Side-chain preferences of an antibody Fv against a bacterial acyl carrier protein

The target is an acyl carrier protein family member from Thermodesulfobacteriota: MTSDELKNIILEIIRDIAPEADLSELDPDTRFRDQFEFSSVDFLNFSIKLQERLGIRIPETECPLLASLSGCLSYLGPKYRQKEV

The starting binder is an antibody Fv: VH: QVQLQQSGPRLVRPSQTLSLTCAISGDSVSNGLVLWSWIRQSPSRGLEWLGRTLLKLAIYNDYAVSVKSRITVNPDTSRNQFTLQLNSVTPEDTALYYCARAAHLGPSIHAWAFDYWGQGTLVTVSS VL: QSALTQPASVSGSPGQSITISCTGTSSDVSSKSYINWYQQHPDKAPKVLLYENSKRASGVSSRFSGSKSGNTASLTISGLQAEDQADYHCSSLVSSLGDVFGGGTKLTVL

This is the structural model for those sequences.
């Protein structure tokens, strides 16, 4: 899976959970909740949906690393590639 | 077996800080799959959600707009509890205060509900 | 913040069915929102009955059922019993505003 494919999956999940979010000017280094409405419920649902979609498990202590797009890509890229193999 | 036990003062003077504690048994305040919340109830406003905390470092705290400037919710992992602080109270803050756990009751992302509640604390704000 | 409107009171006789409505004033309830229902006996904390419009929480009798059509959710209680006399609250999660509750409905069983 390419980084662009992973990015598209992440954005697709965010649109499903928070459909009012404006993702057209998303800053990858800023936390989601600092650039659009993204509640603690939205974040938990995002984490759960992401694990289901990618077929991985994310320890609760590592979930805060998923707070931004760049955080997601940095964390998930290596883990998804390892599972695929 | 999850139980939420509340404690705190029942009378608070106007302009002071209301502080309540919710002690958890049968679960952990650090449980990353649930949200620890405060809700209050009054005859004039009914049930009113005040705020919640997700993580012990308060990374994802949400607060109701009506109280956002005055409220803090903090987890305490060492005592397995969480607290409510509401600053600058007025008589309009007189209410029955509940702590509650929000959890997924089913597989859908829409399955959130308050499944366990504390016993309630009636707080009166009066001179 | 959007309001959820419930009737202040409803009543019914033992063995009958009653319905309690919960209506949103805007798209906050009708588009992406799901309604929960809570039962509250006097001097007790609320207890969840239904979530996701119609799904029963663990241990809840099948006499309690729910539906949602457009902006209006409904709680139906069939085979009314004396112990059903309580307050009933609907709620909906609204994004960063947290949960929104209806004003509550007092059910009297005659």
């Amino acid at each position: 899976m390419t980084s662009d494919e992973l990015k598209n999956i992440i954005l697709e999940i965010i649109r499903d959970i928070a459909p009012e979010a404006d993702l057209s000017e998303l800053d990858p280094d800023t936390r989601f909740r600092d650039q659009f409405e993204f509640s603690s419920v939205d974040f938990l649902n995002f984490s759960i949906k992401l694990q289901e979609r990618l077929g991985i498990r994310i320890p609760e202590t590592e979930c805060p690393l998923l707070a931004s797009l760049s955080g997601c890509l940095s964390y998930l890229g290596p883990k998804y590639r390892q599972k695929e193999v | 077996q999850v139980q939420l036990q509340q404690s705190g003062p029942r009378l608070v003077r106007p302009s002071q800080t209301l502080s309540l504690t919710c002690a958890i048994s049968g679960d952990s305040v650090s449980n990353g799959l649930v949200l620890w919340s405060w809700i209050r109830q009054s005859p004039s406003r009914g049930l009113e959600w005040l705020g919640r905390t997700l993580l012990k470092l308060a990374i994802y705290n949400d607060y109701a707009v009506s109280v956002k400037s005055r409220i803090t919710v903090n987890p305490d992992t060492s005592r397995n509890q969480f607290t409510l602080q509401l600053n600058s109270v007025t008589p309009e803050d007189t209410a029955l205060y509940y702590c509650a756990r929000a959890a997924h009751l089913g597989p859908s992302i829409h399955a959130w509900a308050f499944d366990y509640w504390g016993q309630g604390t009636l707080v009166t704000v009066s001179s | 913040q959007s309001a959820l409107t419930q009737p202040a009171s409803v009543s019914g006789s033992p063995g009958q069915s009653i319905t309690i409505s919960c209506t949103g004033t805007s798209s906050d309830v009708s588009s992406k929102s799901y309604i929960n229902w809570y039962q509250q006996h006097p001097d007790k904390a609320p207890k969840v009955l239904l979530y996701e419009n119609s799904k029963r929480a663990s241990g809840v009798s099948s006499r309690f059922s729910g539906s949602k059509s457009g902006n209006t959710a409904s709680l139906t209680i069939s085979g009314l019993q004396a112990e059903d006399q309580a307050d009933y609250h609907c709620s909906s999660l609204v994004s960063s505003l947290g949960d929104v509750f209806g004003g509550g409905t007092k059910l009297t069983v005659l």

Antibody residues carry the prefix H: or L: for the heavy or light chain and are numbered sequentially along each, while target residues have no prefix. All structures and outcomes come from comparing computationally predicted complexes, and none is measured.

The site is largely helical, with the hydrophobic Val41, Phe43, Leu44 and Ile48 set among the polar Ser40, Asn45 and Lys49. At the start, CDR-H3 meets Val41, Leu44, Asn45 and Lys49, CDR-H2 lies against Phe43, Leu44 and Pro64, and CDR-H1 reaches Glu60. Framework residue H:Asp62 forms a salt bridge with Arg33, and CDR-L3 touches Glu37 and Val41. Each design makes one mutation in the best sequence so far, the incumbent, and is compared with it.

Design 1 introduces H:K56L in CDR-H2, replacing a lysine with no consistent target contact. The mutation is predicted to strengthen binding greatly, and the design becomes the incumbent. H:Leu56 only grazes Glu60 and Pro64, but H:Tyr60 gains a hydrogen bond to the Phe38 backbone and H:Ile109 reaches Ile48, while H:His104 loses its bond to Asn45. Removing a charge beside a hydrophobic surface may let the interface settle more favorably.

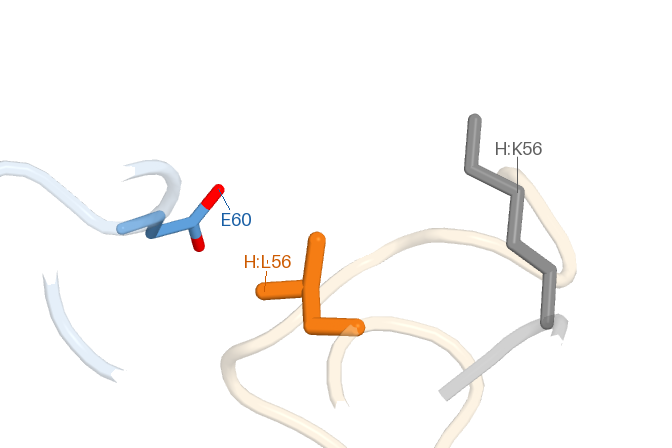
H:K56L near Glu60, with the old side chain in gray, the new one in orange and the target in blue. These views use one predicted model apiece and draw its polar contacts as dashes; a bond that most other predictions lack is treated as absent in the text.

Design 2 carries H:N61W, at a CDR-H2 residue whose backbone hydrogen-bonds to Arg33. It is a far poorer predicted binder. Tryptophan keeps that bond, yet H:Leu54 parts from Ser40, H:Tyr60 from Phe38 and H:Ile109 from Ile48. Such scattered losses suggest that accommodating the indole ring shifts the wider interface.

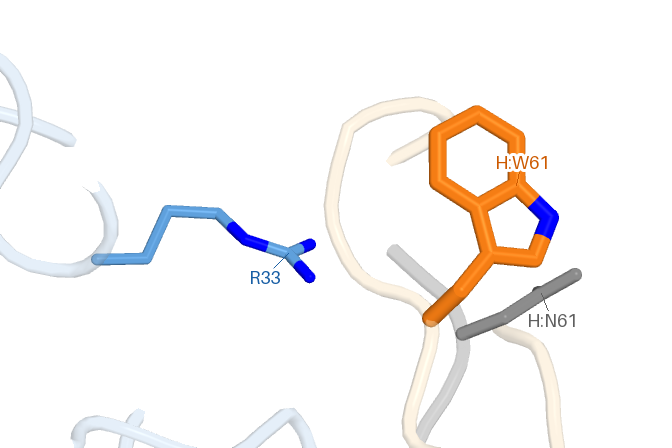
H:N61W beside Arg33.

In design 3, H:L57G removes a CDR-H2 side chain that rests on Phe43 and Pro64. The change is computed to be favorable and is carried forward. H:Gly57 forms a backbone-to-backbone hydrogen bond with Glu60, and neighboring H:Leu56 now lies against Leu44 and Cys63, although H:Tyr60 gives up contacts with Arg33 and Phe38. Glycine probably allows a closer approach or a backbone conformation that a side chain would hinder.

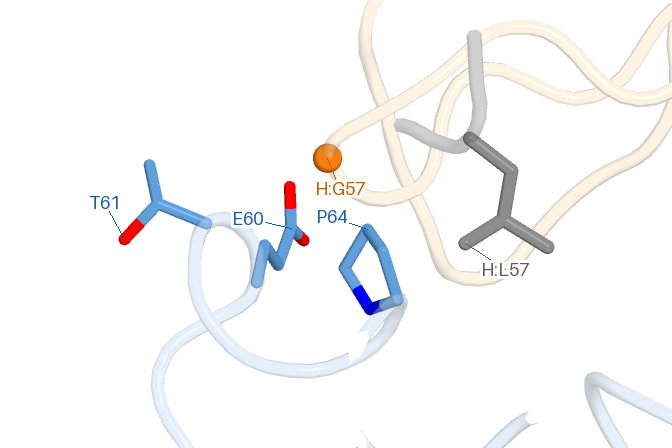
H:L57G with Glu60, Thr61 and Pro64.

Design 4 makes H:L33P in CDR-H1, where the leucine only brushes Leu44. By the model, it is less likely to bind. Proline makes faint contact with Leu44 and Glu60, and H:Leu35 leaves Ser40. Little direct contact is at stake, so the cost may come from proline's restriction of the loop backbone.

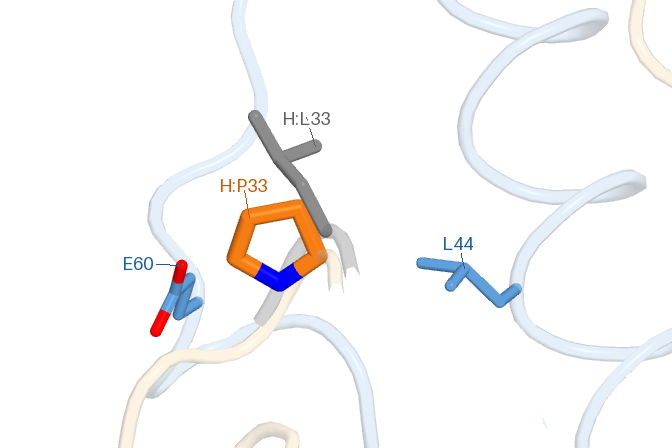
H:L33P with Leu44 and Glu60.

Design 5 enlarges a CDR-H1 residue that sits against Ser40 and Val41, through H:L35W. This is predicted to weaken binding severely. The variant cannot be placed reliably on the target, so its contacts are unknown. Tryptophan may simply be too large for the space.

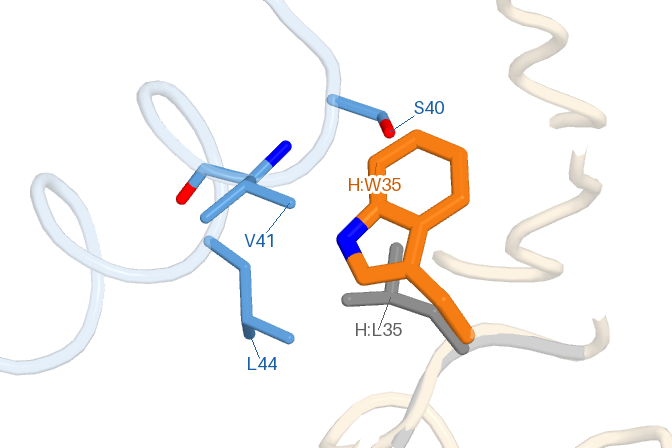
H:L35W with Ser40, Val41 and Leu44.

Design 6 introduces H:G32S at a CDR-H1 glycine whose backbone hydrogen-bonds to Glu60. Predicted binding is essentially unchanged, and the incumbent stays. Serine both touches Glu60 and hydrogen-bonds to it, while H:Leu35 loses Ser40. A small polar residue apparently preserves the link without adding a net benefit.

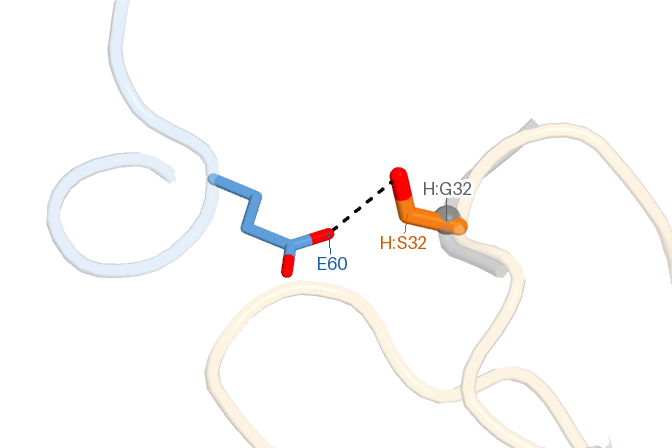
H:G32S beside Glu60.

In design 7, H:G32K replaces the same Glu60-bonded glycine with a long, positively charged residue. The result is computed to be strongly unfavorable. Lysine lies against Glu60 but forms neither a hydrogen bond nor a salt bridge. Opposite charges need suitable geometry to pair, and here the added bulk seems to cost a polar interaction without supplying another.

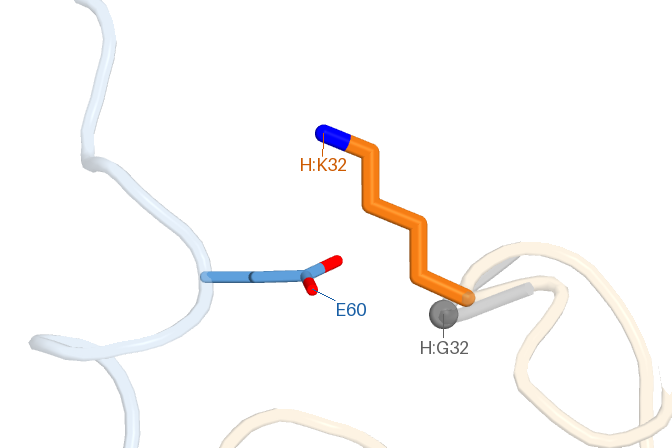
H:G32K beside Glu60.

Design 8 carries H:L33F, exchanging the leucine at the edge of Leu44 for an aromatic residue. It is a poorer predicted binder. The ring leans on Glu60, and several contacts rearrange: H:Leu56 trades Leu44 for Pro64, H:His104 loses its hydrogen bond to Asn45, present again in the incumbent, and H:Trp112 no longer packs against Asn45. These losses plausibly outweigh the new packing.

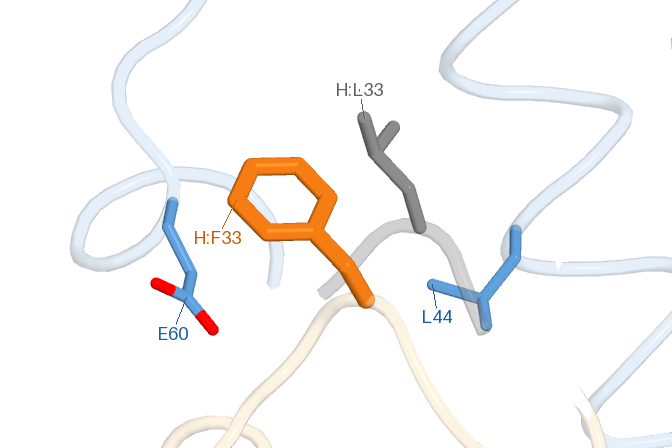
H:L33F with Leu44 and Glu60.

Design 9 makes H:V34I at a CDR-H1 valine in marginal contact with Leu44. By the model, it is about as likely to bind as the incumbent, which is retained. Isoleucine finds no stable partner on the target and H:Leu35 slips off Ser40, suggesting that neither contact matters much alone.

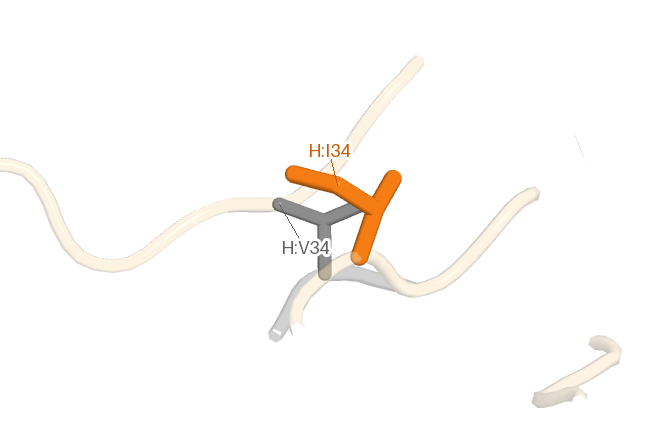
H:V34I, with no target residue close enough to be drawn.

Design 10 introduces H:G57Y at the glycine bonded to the Glu60 backbone. The mutation is predicted to diminish binding. Tyrosine rests on Pro64, but the backbone bond disappears and H:Leu56 withdraws from Leu44 and Glu60. H:Tyr60 recovers Arg33 and Phe38, so the interface seems to revert toward its arrangement with leucine at this position.

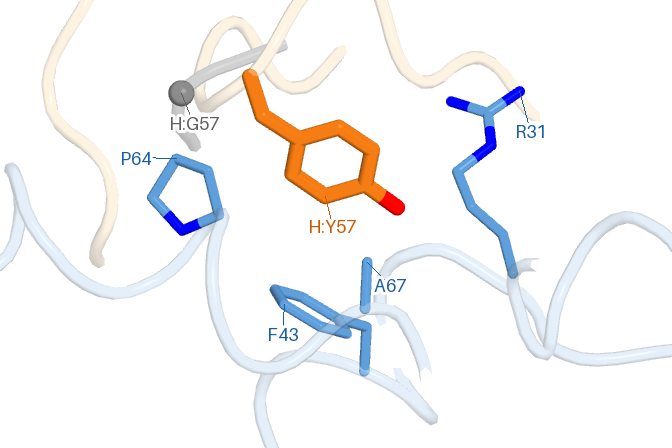
H:G57Y with Arg31, Phe43, Pro64 and Ala67.

In design 11, H:L35F replaces the leucine that covers Ser40 and Val41. The computed effect is neutral, and the mutation is not kept. Phenylalanine holds both contacts and adds Leu44, while H:Trp112 loses packing against Asn45. The position appears to have room for a single ring, though not for tryptophan's fused pair.

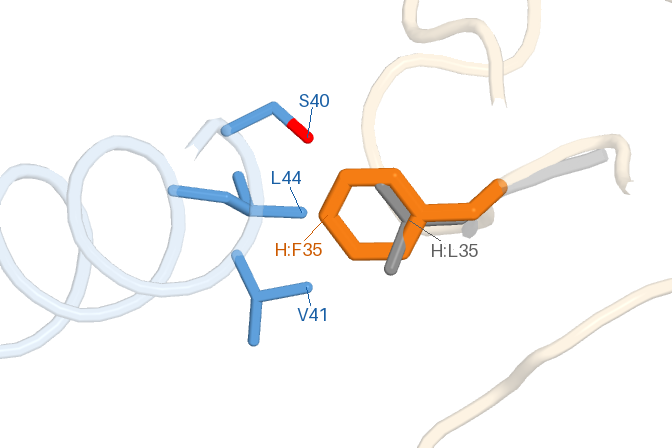
H:L35F with Ser40, Val41 and Leu44.

Design 12 makes H:I109H in CDR-H3, where isoleucine lies against Ile17, Asn45 and Lys49 and hydrogen-bonds to Asn45 through its backbone. It is far less likely to bind, by the model. Histidine merely skims Asn45, Ile48 and Glu52, and the backbone bond is gone, as is a hydrogen bond from L:Ser95 to Asp42. The rigid, polar ring probably cannot occupy the isoleucine's place.

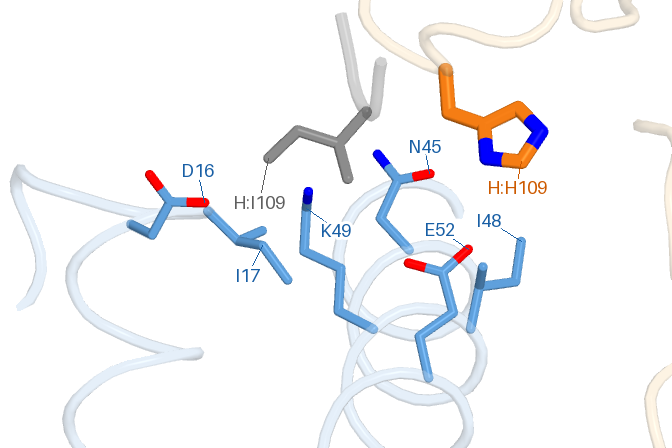
H:I109H with Asp16, Ile17, Asn45, Ile48, Lys49 and Glu52.

Design 13 carries H:I109N, again replacing the isoleucine that spans Ile17, Asn45 and Lys49. This is predicted to weaken binding. Asparagine retains the backbone bond and packing at Asn45 but loses Ile17 and Lys49. Its short polar side chain seems unable to cover the same surface.

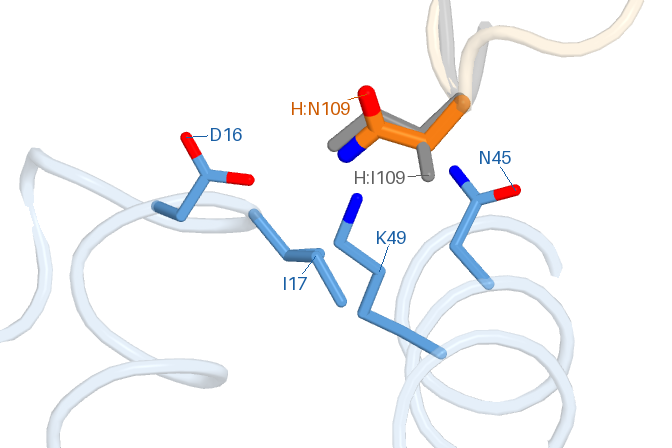
H:I109N with Asp16, Ile17, Asn45 and Lys49.

In design 14, H:I109Q puts a longer amide at that contact with Ile17, Asn45 and Lys49. Predicted binding stays about level, and isoleucine remains. Glutamine preserves the isoleucine's contacts and adds hydrogen bonds to Lys49 and the Asp16 backbone. Its extra methylene likely supplies the reach that asparagine lacks, while the new bonds may only repay the cost of removing water from the amide.

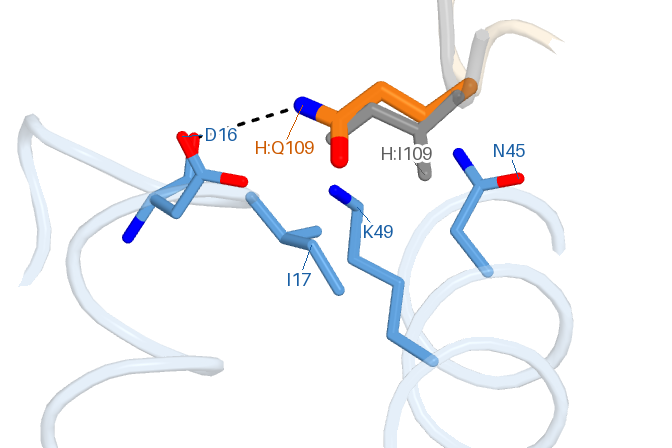
H:I109Q with Asp16, Ile17, Asn45 and Lys49.

Design 15 introduces H:G57S, adding a small side chain where glycine bonds to the Glu60 backbone. It is a much poorer predicted binder. Serine scarcely reaches Pro64, the bond is lost, H:Leu56 leaves Leu44 and Glu60, and H:Arg52 leaves Val41. Even a small side chain disrupts this arrangement, which points to a need for glycine's backbone freedom.

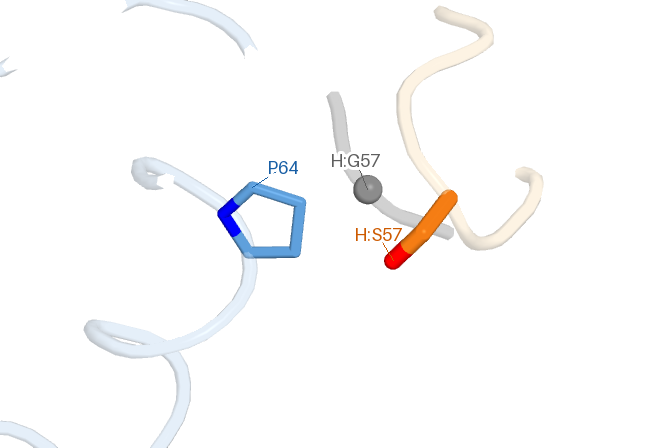
H:G57S beside Pro64.

Design 16 makes H:H104R at a CDR-H3 histidine that hydrogen-bonds to Asn45. The mutation is predicted to boost binding, giving a new incumbent. Arginine gives up that bond and lies against Ile48, and H:Trp112 loses packing against Asn45. No salt bridge appears, so the benefit may come from the long side chain covering a hydrophobic residue.

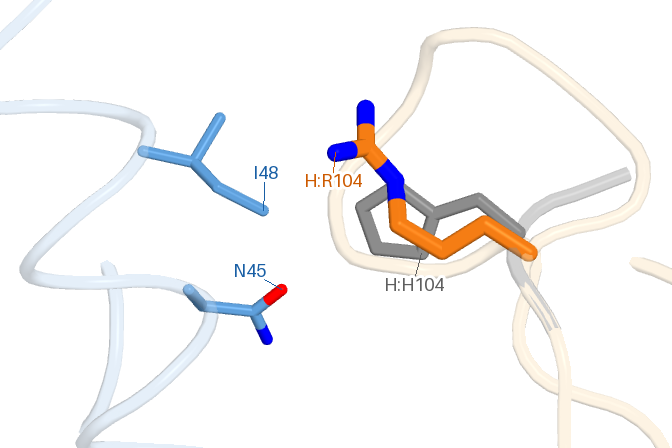
H:H104R with Asn45 and Ile48.

In design 17, H:G57T places a branched residue at the glycine paired with the Glu60 backbone. The change is computed to be unfavorable. Threonine sits on Pro64 without that hydrogen bond, and H:Leu56 moves from Leu44, Glu60 and Cys63 to Pro64. As with the other side chains here, touching Pro64 seems a poor exchange for the arrangement glycine permits.

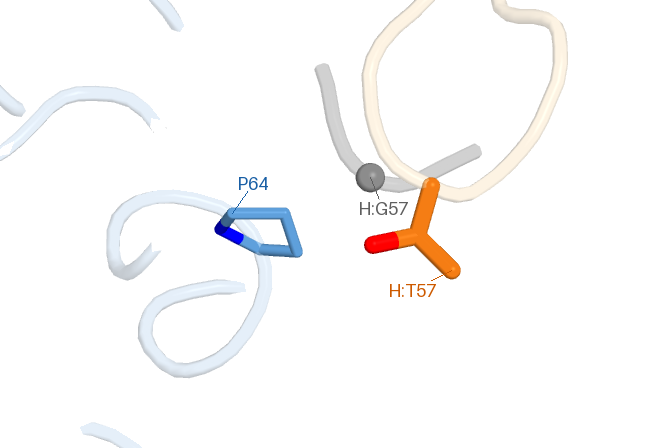
H:G57T beside Pro64.

Design 18 carries H:L54V, shortening a CDR-H2 side chain that contacts Ser40 and Leu44. It is predicted to diminish binding. Valine loses Leu44 and only grazes Ser40, while H:Leu35 parts from Ser40 and H:Ile109 from Ile17. Hydrophobic character alone appears insufficient without leucine's length.

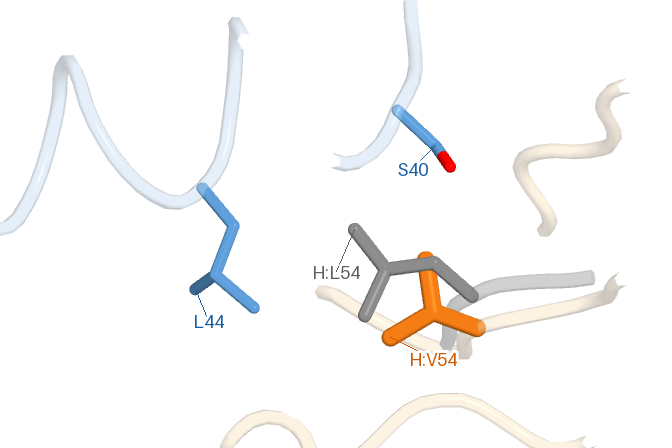
H:L54V with Ser40 and Leu44.

The best overall is design 16, which combines H:K56L, H:L57G and H:H104R. It is a far better predicted binder than the start, and its interface is modelled with confidence.

Its sequence is: VH: QVQLQQSGPRLVRPSQTLSLTCAISGDSVSNGLVLWSWIRQSPSRGLEWLGRTLLLGAIYNDYAVSVKSRITVNPDTSRNQFTLQLNSVTPEDTALYYCARAARLGPSIHAWAFDYWGQGTLVTVSS VL: QSALTQPASVSGSPGQSITISCTGTSSDVSSKSYINWYQQHPDKAPKVLLYENSKRASGVSSRFSGSKSGNTASLTISGLQAEDQADYHCSSLVSSLGDVFGGGTKLTVL

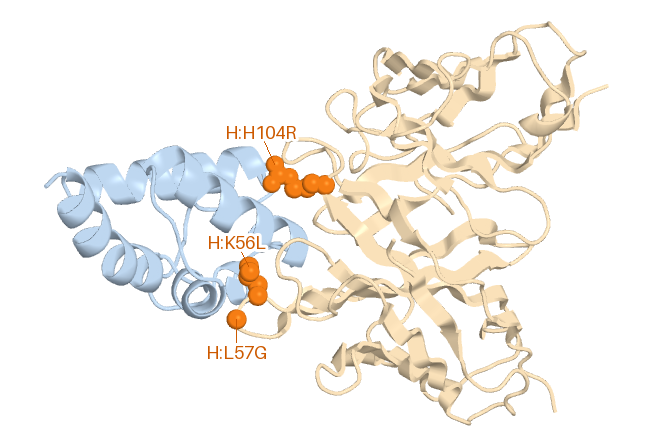
The final complex, with the target in pale blue, the binder in pale orange and the side chains that differ from the start as orange spheres.

The predictions favor hydrophobic cover for the helical surface around Val41, Phe43 and Leu44, supplied by H:Leu35, H:Leu54, H:Leu56, H:Tyr60, H:Trp112 and L:Leu93. Polar contacts frame it in the model, notably H:Asp62 with Arg33 and Ser40, and H:Trp112 and the H:Ile109 backbone with Asn45. Glycine is preferred at H:57, where it bonds to the Glu60 backbone and appears to help seat H:Leu56, and arginine is preferred to histidine at H:104, over Ile48. H:109 does best with a side chain that spans Ile17, Asn45 and Lys49, as isoleucine and glutamine do. H:35 accepts leucine or phenylalanine, H:32 glycine or serine, and H:34 valine or isoleucine.

The predictions disfavor every side chain tried at H:57, lysine at H:32 or H:56, tryptophan at H:35 or H:61, proline or phenylalanine at H:33, valine at H:54, and histidine or asparagine at H:109. More generally, they favor side chains that reach the target's hydrophobic surface while leaving the backbone hydrogen bonds to Glu60 and Asn45 intact.